# Designing a minibinder against SecB

An exposed β-strand poses a particular chemical problem: its backbone needs hydrogen-bond partners in the right register, while the oily and charged side chains around it need matching neighbours. The site considered here, on the preprotein translocase subunit SecB from Enterobacterales, combines such a strand with a short helix and several loops. All structures and binding effects below are computed by a model, not measured.

Target sequence: MNVTIIAKKVTKLEFTELLKGEIEQDSQVNINIGSDIFANSQNKKLFRIKYPVTLTIRDIIRVSIYYEFDFATDEEITPDILDSDLVKIKAPSLAYPYIKLYLENIIAISGYPNVNIPFIDFYDTPLNLKPKK

Starting binder, 94 residues: NNDEEDLKKLKAAFLELEEVAEKYADWFSPPSVSKNFKIKPDGSIEISDSLTVIVAFANDDPDADLTELKKEAEKLYEKWKKVFPDYEVKLEVN

In silico complex, binder last:
């Protein structure tokens, strides 16, 4: 199944400075990435993924965004999409470089030290439907 | 077995959402996944993840009448809380 990004936009940006000790967090950097998939009821070759992303840097900042990507496919979307490589691997692999770049840039232009958001290989760590324990 | 049963239920939920959206919405949202990545002091990454079952619909027209859609979405939301007792179930209608 071929997939193309046909539109992308950030629909929400919250940027909050953190006080020392305001958040108890072992790690220097924490990233939460959601994946909210939307199918189109009128065009079954069109889908949207909203990525809610929250980046927290201990004692410095919290940044939350909604980064939405519209995708076109060459095949119709069916319920099999839920367990497909499309949503588990391909789509997040296409979207994540934009998410990483956006967050790193907004932090830098906001006057904070550069942050290296980790590379994520979704082929190695797919977005499976089953949570890990 | 348990995983196969859960996947079967999630695919059935997709079809129920699609049926409602064909009448009342432009977009519908099947289950969503979240991953949390922690970068430890030694540079290693700790990963955890969760699955949320969402009853979610959206419309391109900001003036769409959501009355019937909300009613149908509430029915699915109450049903899914019982069908997916081990999952967080959310409701969003726009």
């Amino acid at each position: 199944m071929n997939v193309t990004i046909i539109a992308k936009k950030v629909t929400k940006l919250e940027f909050t400075e953190l006080l020392k000790g305001e958040i108890e967090q072992d790690s220097q950097v924490n990233i939460n990435i959601g994946s909210d998939i939307f199918a189109n009821s009128q065009n079954k070759k069109l889908f949207r993924i909203k990525y809610p992303v929250t980046l927290t840097i201990r004692d410095i900042i919290r940044v939350s965004i909604y980064y939405e990507f519209d995708f076109a496919t060459d095949e119709e979307i069916t319920p099999d999409i839920l367990d497909s490589d499309l949503v588990k691997i391909k789509a997040p692999s296409l979207a994540y470089p934009y998410i990483k770049l956006y967050l790193e840039n907004i932090i830098a232009i906001s006057g904070y030290p550069n942050v290296n958001i980790p590379f994520i290989d979704f082929y190695d760590t797919p977005l499976n439907l089953k949570p890990k324990k | 077995n348990n995983d196969e049963e859960d996947l079967k239920k999630l695919k059935a939920a997709f079809l129920e959402l699609e049926e409602v959206a064909e009448k009342y919405a432009d977009w519908f949202s099947p289950p969503s996944v979240s991953k949390n990545f922690k970068i430890k002091p030694d540079g290693s990454i700790e990963i955890s993840d969760s699955l949320t079952v969402i009853v979610a619909f959206a419309n391109d027209d900001p003036d769409a009448d959501l009355t019937e859609l909300k009613k149908e979405a509430e029915k699915l939301y109450e049903k899914w809380k019982k069908v997916f007792p081990d999952y967080e179930v959310k409701l969003e209608v726009n």

The binder's first two strands pair with the target backbone between Val29 and Ser41, and its first helix lies against the target's Pro79 to Asp83. A script chooses the swaps, and each variant is built on and compared with the current lead, initially the starting design. Swaps always refer to binder residues.

## p.Lys40Tyr

Compared with the starting design, the binder carrying p.Lys40Tyr shows a predicted gain in affinity. Lys40, on the second strand, has no stable contact, whereas tyrosine rests against the target's Asp26 and Ser27. Binder Pro41 also reaches target Gln28, though binder Ile45 leaves target Pro118. The broad ring plausibly extends the interface along this loop. This variant becomes the current lead.

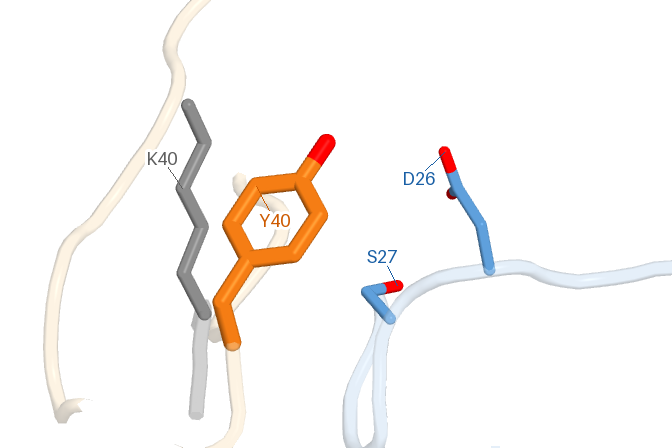
Close-up of p.Lys40Tyr beside target Asp26 and Ser27, with the old side chain gray, the new one orange and target residues blue. In every panel, a dashed line is a polar contact in that particular model; the discussion ignores those that don't recur across predictions.

## p.Phe28Leu

The predicted change in binding for p.Phe28Leu is a decrease. On the first strand, leucine preserves the backbone pairing and packing with target Ala39 but loses phenylalanine's contact with target Ser41. Binder Phe14 also leaves target Thr78, so the ring may help position neighbouring side chains.

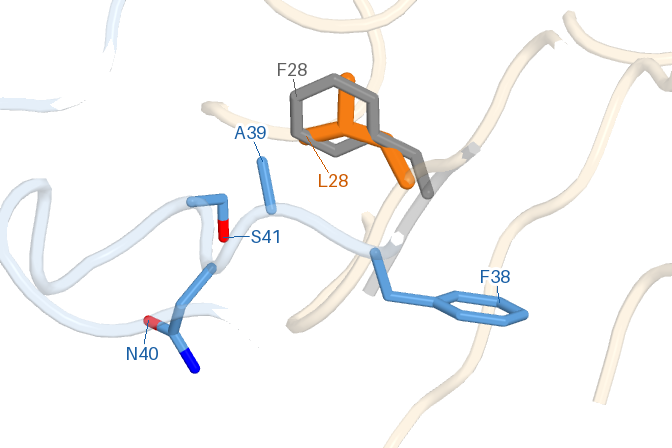
The p.Phe28Leu swap with target Phe38, Ala39, Asn40 and Ser41.

## p.Lys11Ser

With p.Lys11Ser, modelled binding deteriorates relative to the current lead. From the first helix, Lys11 lies against target Pro79 and forms salt bridges with target Asp80 and Asp83. Serine only grazes target Pro79 and Leu82. Reach and charge disappear together, so either could account for the loss.

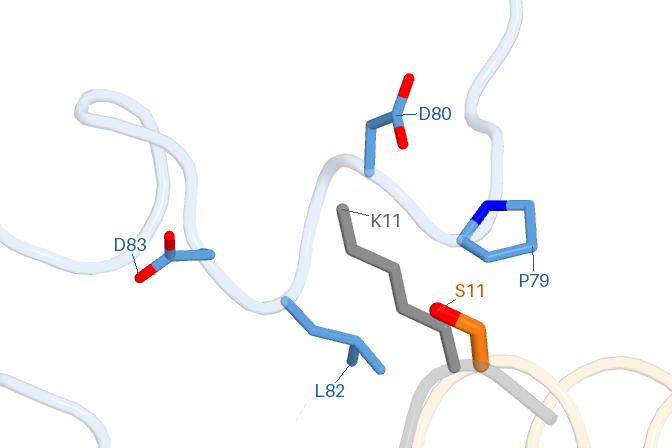
The p.Lys11Ser swap with target Pro79, Asp80, Leu82 and Asp83.

## p.Phe14Asn

Predicted affinity after p.Phe14Asn is reduced. Phe14, also on the first helix, spans the target's Ala39, Thr78, Pro79 and Leu82; asparagine retains only Leu82. Binder Lys11 additionally loses its hold on target Pro79 and Asp83. A small polar amide probably leaves this largely hydrophobic patch poorly covered.

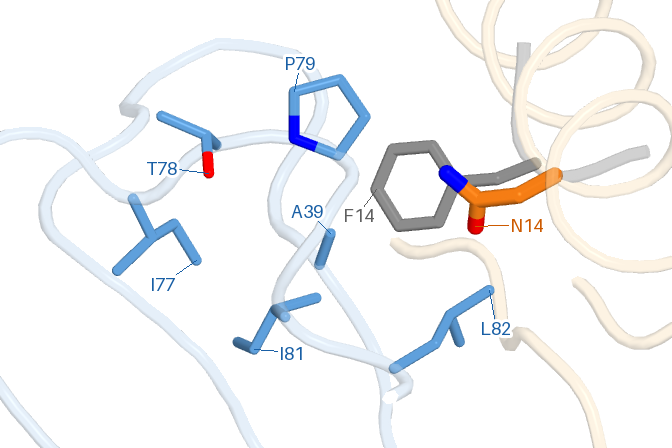
The p.Phe14Asn swap among target Ala39, Thr78, Pro79 and Leu82.

## p.Asp26Glu + p.Ala58Glu

According to the prediction, p.Asp26Glu + p.Ala58Glu makes the binder about as good at holding the target as before. Position 26, on the first strand, keeps its backbone hydrogen bonds to target Ser41. On the third strand, where alanine made no lasting contact, Glu58 meets target Phe38 and forms salt bridges with target Arg48 and Lys50. It also approaches target Glu68, and that repulsion may offset the attraction. The current lead stays.

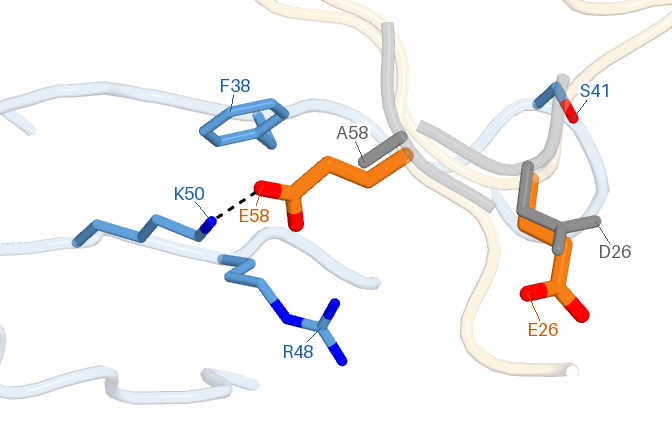
The p.Asp26Glu + p.Ala58Glu swaps with target Phe38, Ser41, Arg48 and Lys50.

## p.Asp26Gln + p.Val33Ile

Against the current lead, the binder carrying p.Asp26Gln + p.Val33Ile shows a computed loss of affinity. Gln26 keeps the backbone bonds to target Ser41. On the second strand, Ile33 still pairs with target Ser35 and widens valine's contact with target Leu129 to include Leu127 and Asn128. Binder Pro41 loses target Gln28. These contacts do not clearly explain the decline or identify the responsible swap.

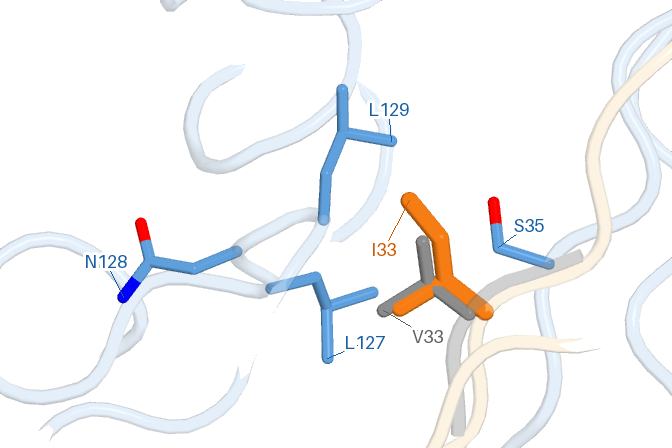
The p.Val33Ile swap with target Ser35, Leu127, Asn128 and Leu129.

## p.Leu10Ser + p.Lys11Tyr

The predicted change in binding for p.Leu10Ser + p.Lys11Tyr is a large decrease. Serine gives up Leu10's contact with target Leu129 and merely brushes target Leu82. Tyr11 lies against target Pro79, Asp80 and Leu82, hydrogen-bonding to Asp80, but the salt bridges are gone. Binder Phe14 and Pro31 both lose target Leu82. The pair seems to disturb how the helix sits, though their effects cannot be separated.

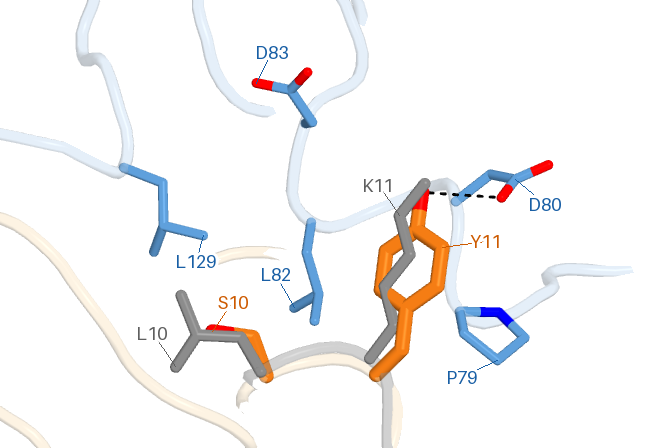
The p.Leu10Ser + p.Lys11Tyr swaps with target Pro79, Asp80, Leu82, Asp83 and Leu129.

## p.Phe37Leu

With p.Phe37Leu, modelled binding weakens. This second-strand position still pairs with target Ile31 and touches target Ile120, but it no longer reaches target Ile33. Binder Phe14 also loses target Ala39. In this lead, leucine may fit the hydrophobic surface less well than the ring does.

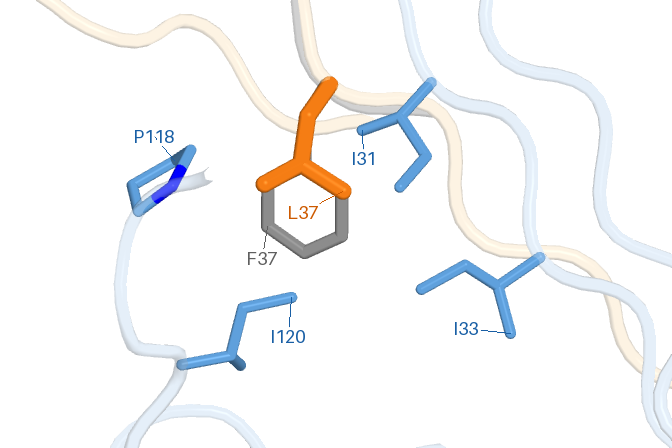
The p.Phe37Leu swap with target Ile31, Ile33, Pro118 and Ile120.

## p.Phe28Leu + p.Leu51Tyr

Predicted affinity after p.Phe28Leu + p.Leu51Tyr is reduced. On the third strand, Tyr51 keeps leucine's contact with target Leu129 and adds target Pro131. Leu28 retains both target Ala39 and Ser41 this time, yet binder Phe14 again loses target Thr78. Since p.Phe28Leu is unfavourable alone, it is the likelier cause, perhaps through that indirect effect.

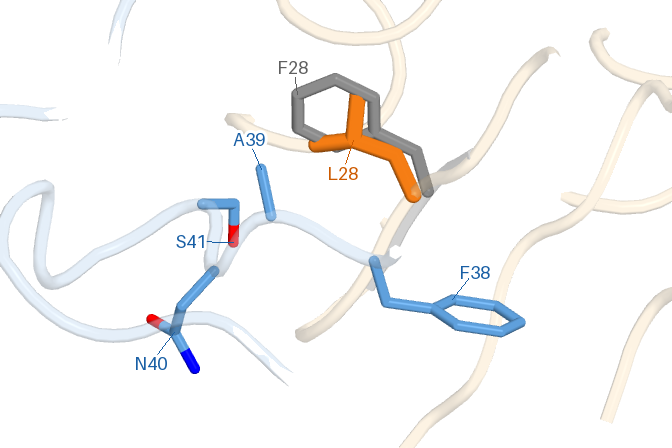
The p.Phe28Leu swap of this pair, with target Phe38, Ala39, Asn40 and Ser41.

## p.Ala25Gln

According to the prediction, p.Ala25Gln makes the binder worse at holding the target. Ala25, in the loop before the first strand, hydrogen-bonds through its backbone to target Ser41. Glutamine loses that bond and only skims target Ser41 and Gln42. The larger side chain may shift the loop out of position.

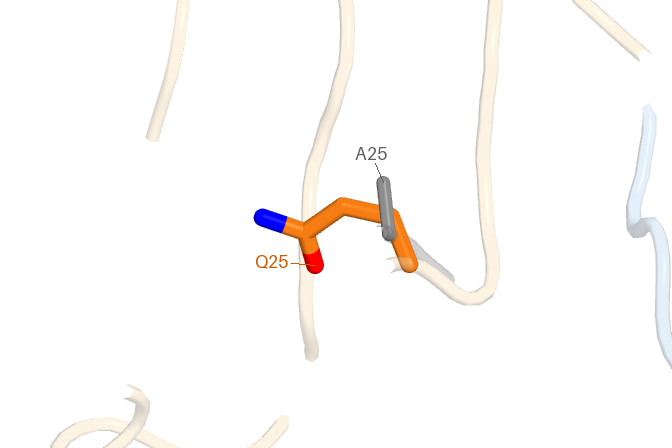
The p.Ala25Gln swap, with no target residue close enough to be drawn.

## p.Pro31Ala + p.Ala58Glu

Compared with the current lead, the binder carrying p.Pro31Ala + p.Ala58Glu shows a predicted gain in affinity. At the start of the second strand, alanine trades proline's packing on target Leu82 and Leu129 for glancing contacts with target Ser35, Asp36, Ile37 and Leu129. Neighbouring binder Val33 now packs against target Ser35. Glu58 again meets target Phe38, Arg48 and Lys50, with Glu68 nearby.

Removing proline frees a backbone NH and may let the strand settle. However, neither swap is tested alone, and Glu58 brought no gain alongside p.Asp26Glu, so the credit belongs to the pair. Both are carried into the current lead.

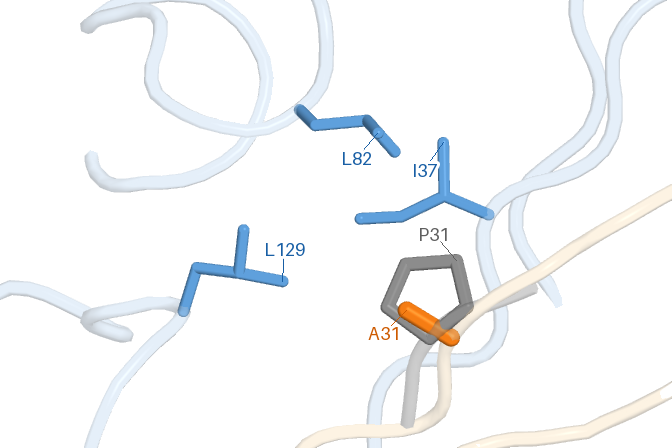
The p.Pro31Ala swap with target Ile37, Leu82 and Leu129.

## p.Ala21Ser

The predicted change in binding for p.Ala21Ser is essentially none. On the first helix, serine keeps alanine's backbone bond to target Ser41 and adds one from its hydroxyl. Binder Ala25 and Ala31 gain backbone bonds to target Gln42 and Ile37, respectively, while binder Asp60 loses its salt bridge to target Arg48. The gains and the loss may cancel.

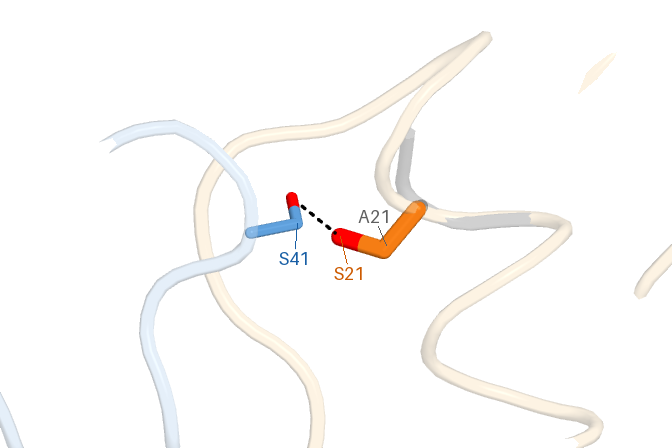
The p.Ala21Ser swap beside target Ser41.

## p.Asp3Gln + p.Lys38Glu

With p.Asp3Gln + p.Lys38Glu, modelled binding holds steady. Near the start of the first helix, glutamine touches target Lys130 just as aspartate does. On the second strand, Lys38 only rests against target Ser27, whereas glutamate contacts and hydrogen-bonds to both Ser27 and Asn30. Binder Phe37 gains a backbone bond to target Asn30. Such polar bonds may do little more than replace bonds to water.

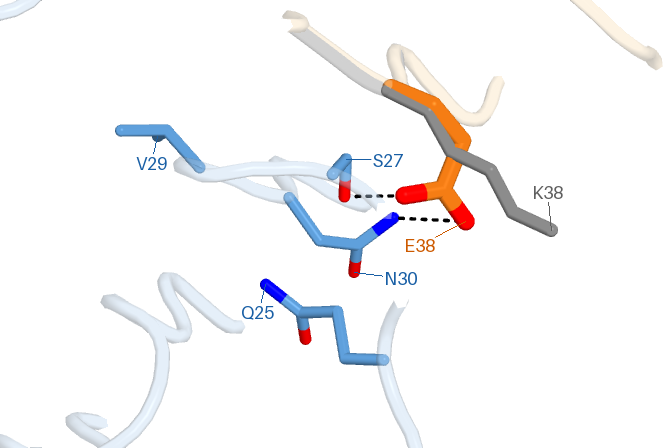
The p.Lys38Glu swap with target Gln25, Ser27, Val29 and Asn30.

## p.Phe37Val + p.Ile39Thr

Predicted affinity after p.Phe37Val + p.Ile39Thr is about unchanged. Both second-strand positions keep their backbone pairing. Val37 still touches target Ile120, and Thr39 keeps target Pro118 while losing isoleucine's packing on target Val29. Elsewhere, binder Ala31 pairs with target Ile37 and binder Lys35 reaches target Phe122.

Why is valine tolerated when leucine was not? In this lead Phe37 already lacks the contact with target Ile33, so there may be less to lose, and β-branched residues suit strands. The accompanying swap leaves this uncertain.

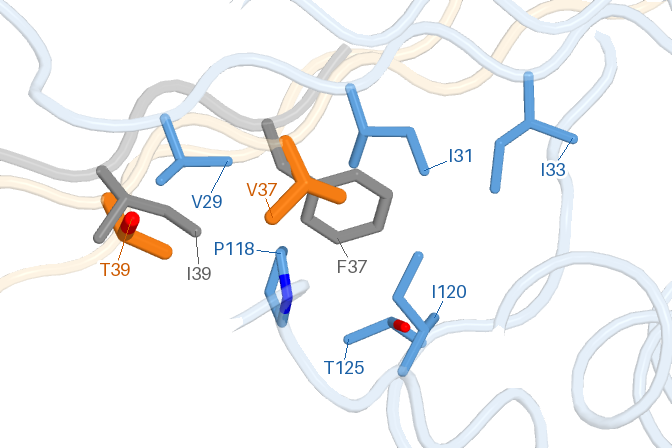
The p.Phe37Val + p.Ile39Thr swaps with target Val29, Ile31, Pro118 and Ile120.

## p.Lys11Met

According to the prediction, p.Lys11Met makes the binder no better or worse at holding the target. Methionine loses the salt bridges to target Asp80 and Asp83 but lies along target Pro79 and Asp80. Set beside the serine result, this suggests that a long, flexible side chain matters more here than positive charge.

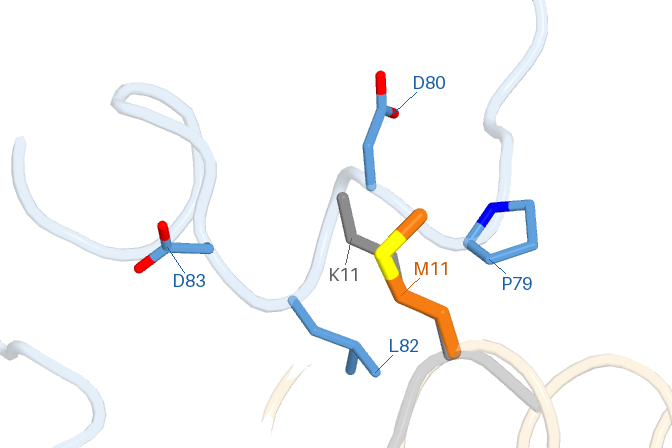
The p.Lys11Met swap with target Pro79, Asp80, Leu82 and Asp83.

## p.Phe28Tyr

Relative to the current lead, the binder carrying p.Phe28Tyr shows no clear change in computed affinity. Tyrosine preserves the pairing with target Ala39 and the packing on Ala39 and Ser41, although binder Ala21 loses its bond to target Ser41. Together with the leucine variants, this points to the aromatic ring as the useful feature.

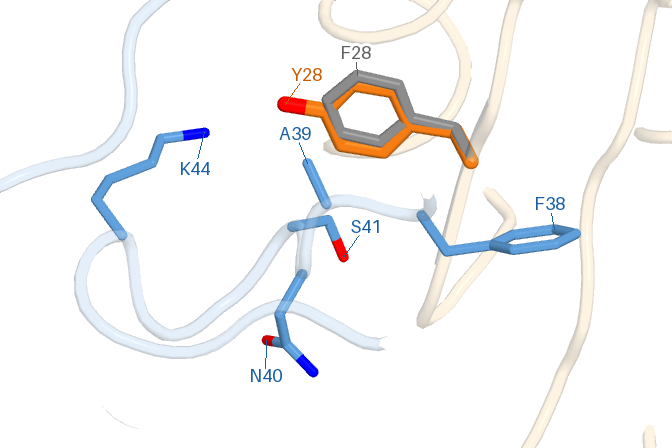
The p.Phe28Tyr swap with target Phe38, Ala39, Asn40, Ser41 and Lys44.

## p.Lys38Glu

The predicted change in binding for p.Lys38Glu alone is negligible. Glutamate again hydrogen-bonds to target Ser27 and Asn30, and binder Phe37 again bonds to target Asn30. This position appears to accept either charge, and the earlier pairing with p.Asp3Gln probably concealed no large opposing effects.

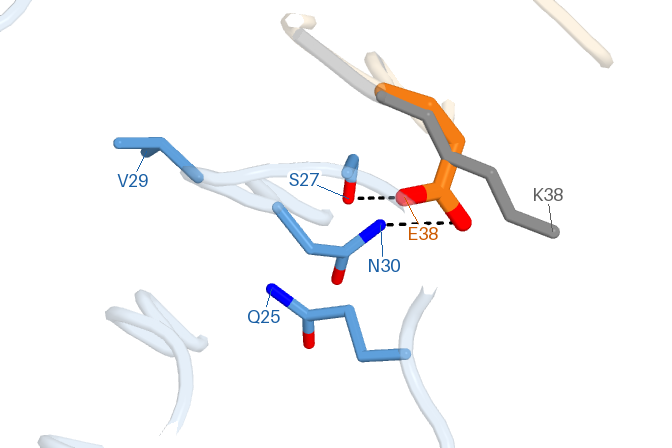
The lone p.Lys38Glu swap with target Gln25, Ser27, Val29 and Asn30.

## p.Phe14Trp

With p.Phe14Trp, modelled binding stays level with the current lead. Tryptophan keeps phenylalanine's contacts with target Ala39, Thr78, Pro79 and Leu82, and adds target Ile77 and Ile81. Binder Tyr87 also reaches target Lys132. The patch accommodates a larger ring, but phenylalanine apparently already covers what matters.

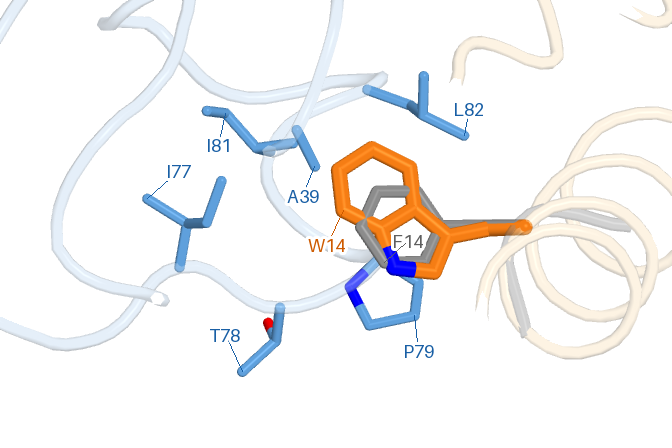
The p.Phe14Trp swap with target Ala39, Ile77, Thr78, Pro79, Ile81 and Leu82.

## The final design

The best design overall carries p.Pro31Ala + p.Lys40Tyr + p.Ala58Glu. It is predicted to bind far better than the starting design, and its interface is modelled with confidence.

Final sequence: NNDEEDLKKLKAAFLELEEVAEKYADWFSPASVSKNFKIYPDGSIEISDSLTVIVAFENDDPDADLTELKKEAEKLYEKWKKVFPDYEVKLEVN

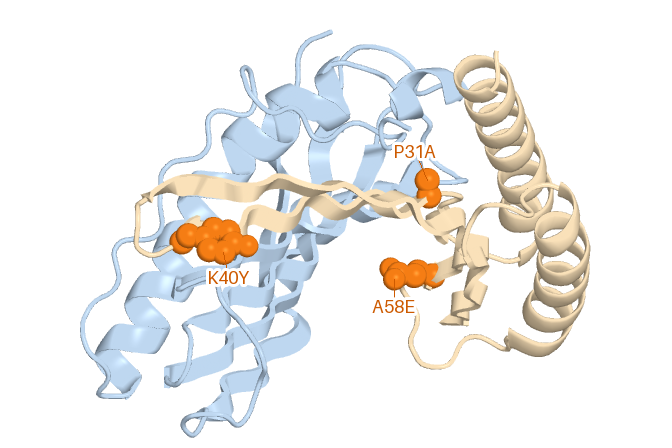
The whole final complex, with the target pale blue, the binder pale orange and side chains that differ from the start as orange spheres.

## What SecB wants from a binder

The predictions favor preserved backbone pairing along the target's Gln28 to Ser41, supported by well-placed side chains. They favor aromatic rings at binder position 14, over target Pro79 and Leu82, and at position 28, over target Ala39. Tyrosine at 40, against target Asp26 and Ser27, gives the only predicted gain traceable to a single swap. Binder Trp27 also makes broad contact around target Phe38, but is never varied.

Position 11 is best served by a long, flexible lysine or methionine over target Pro79, and position 25 by alanine rather than glutamine. Alanine at 31 is favored together with glutamate at 58, which faces target Arg48 and Lys50. Position 37 accepts phenylalanine, or valine alongside Thr39, against target Ile120.

The predictions argue against small polar residues at 11 and 14, leucine at 28 or 37, and especially Ser10 combined with Tyr11. Extra hydrogen bonds at 21 or 38 and extra bulk at 14 are tolerated but bring no predicted benefit.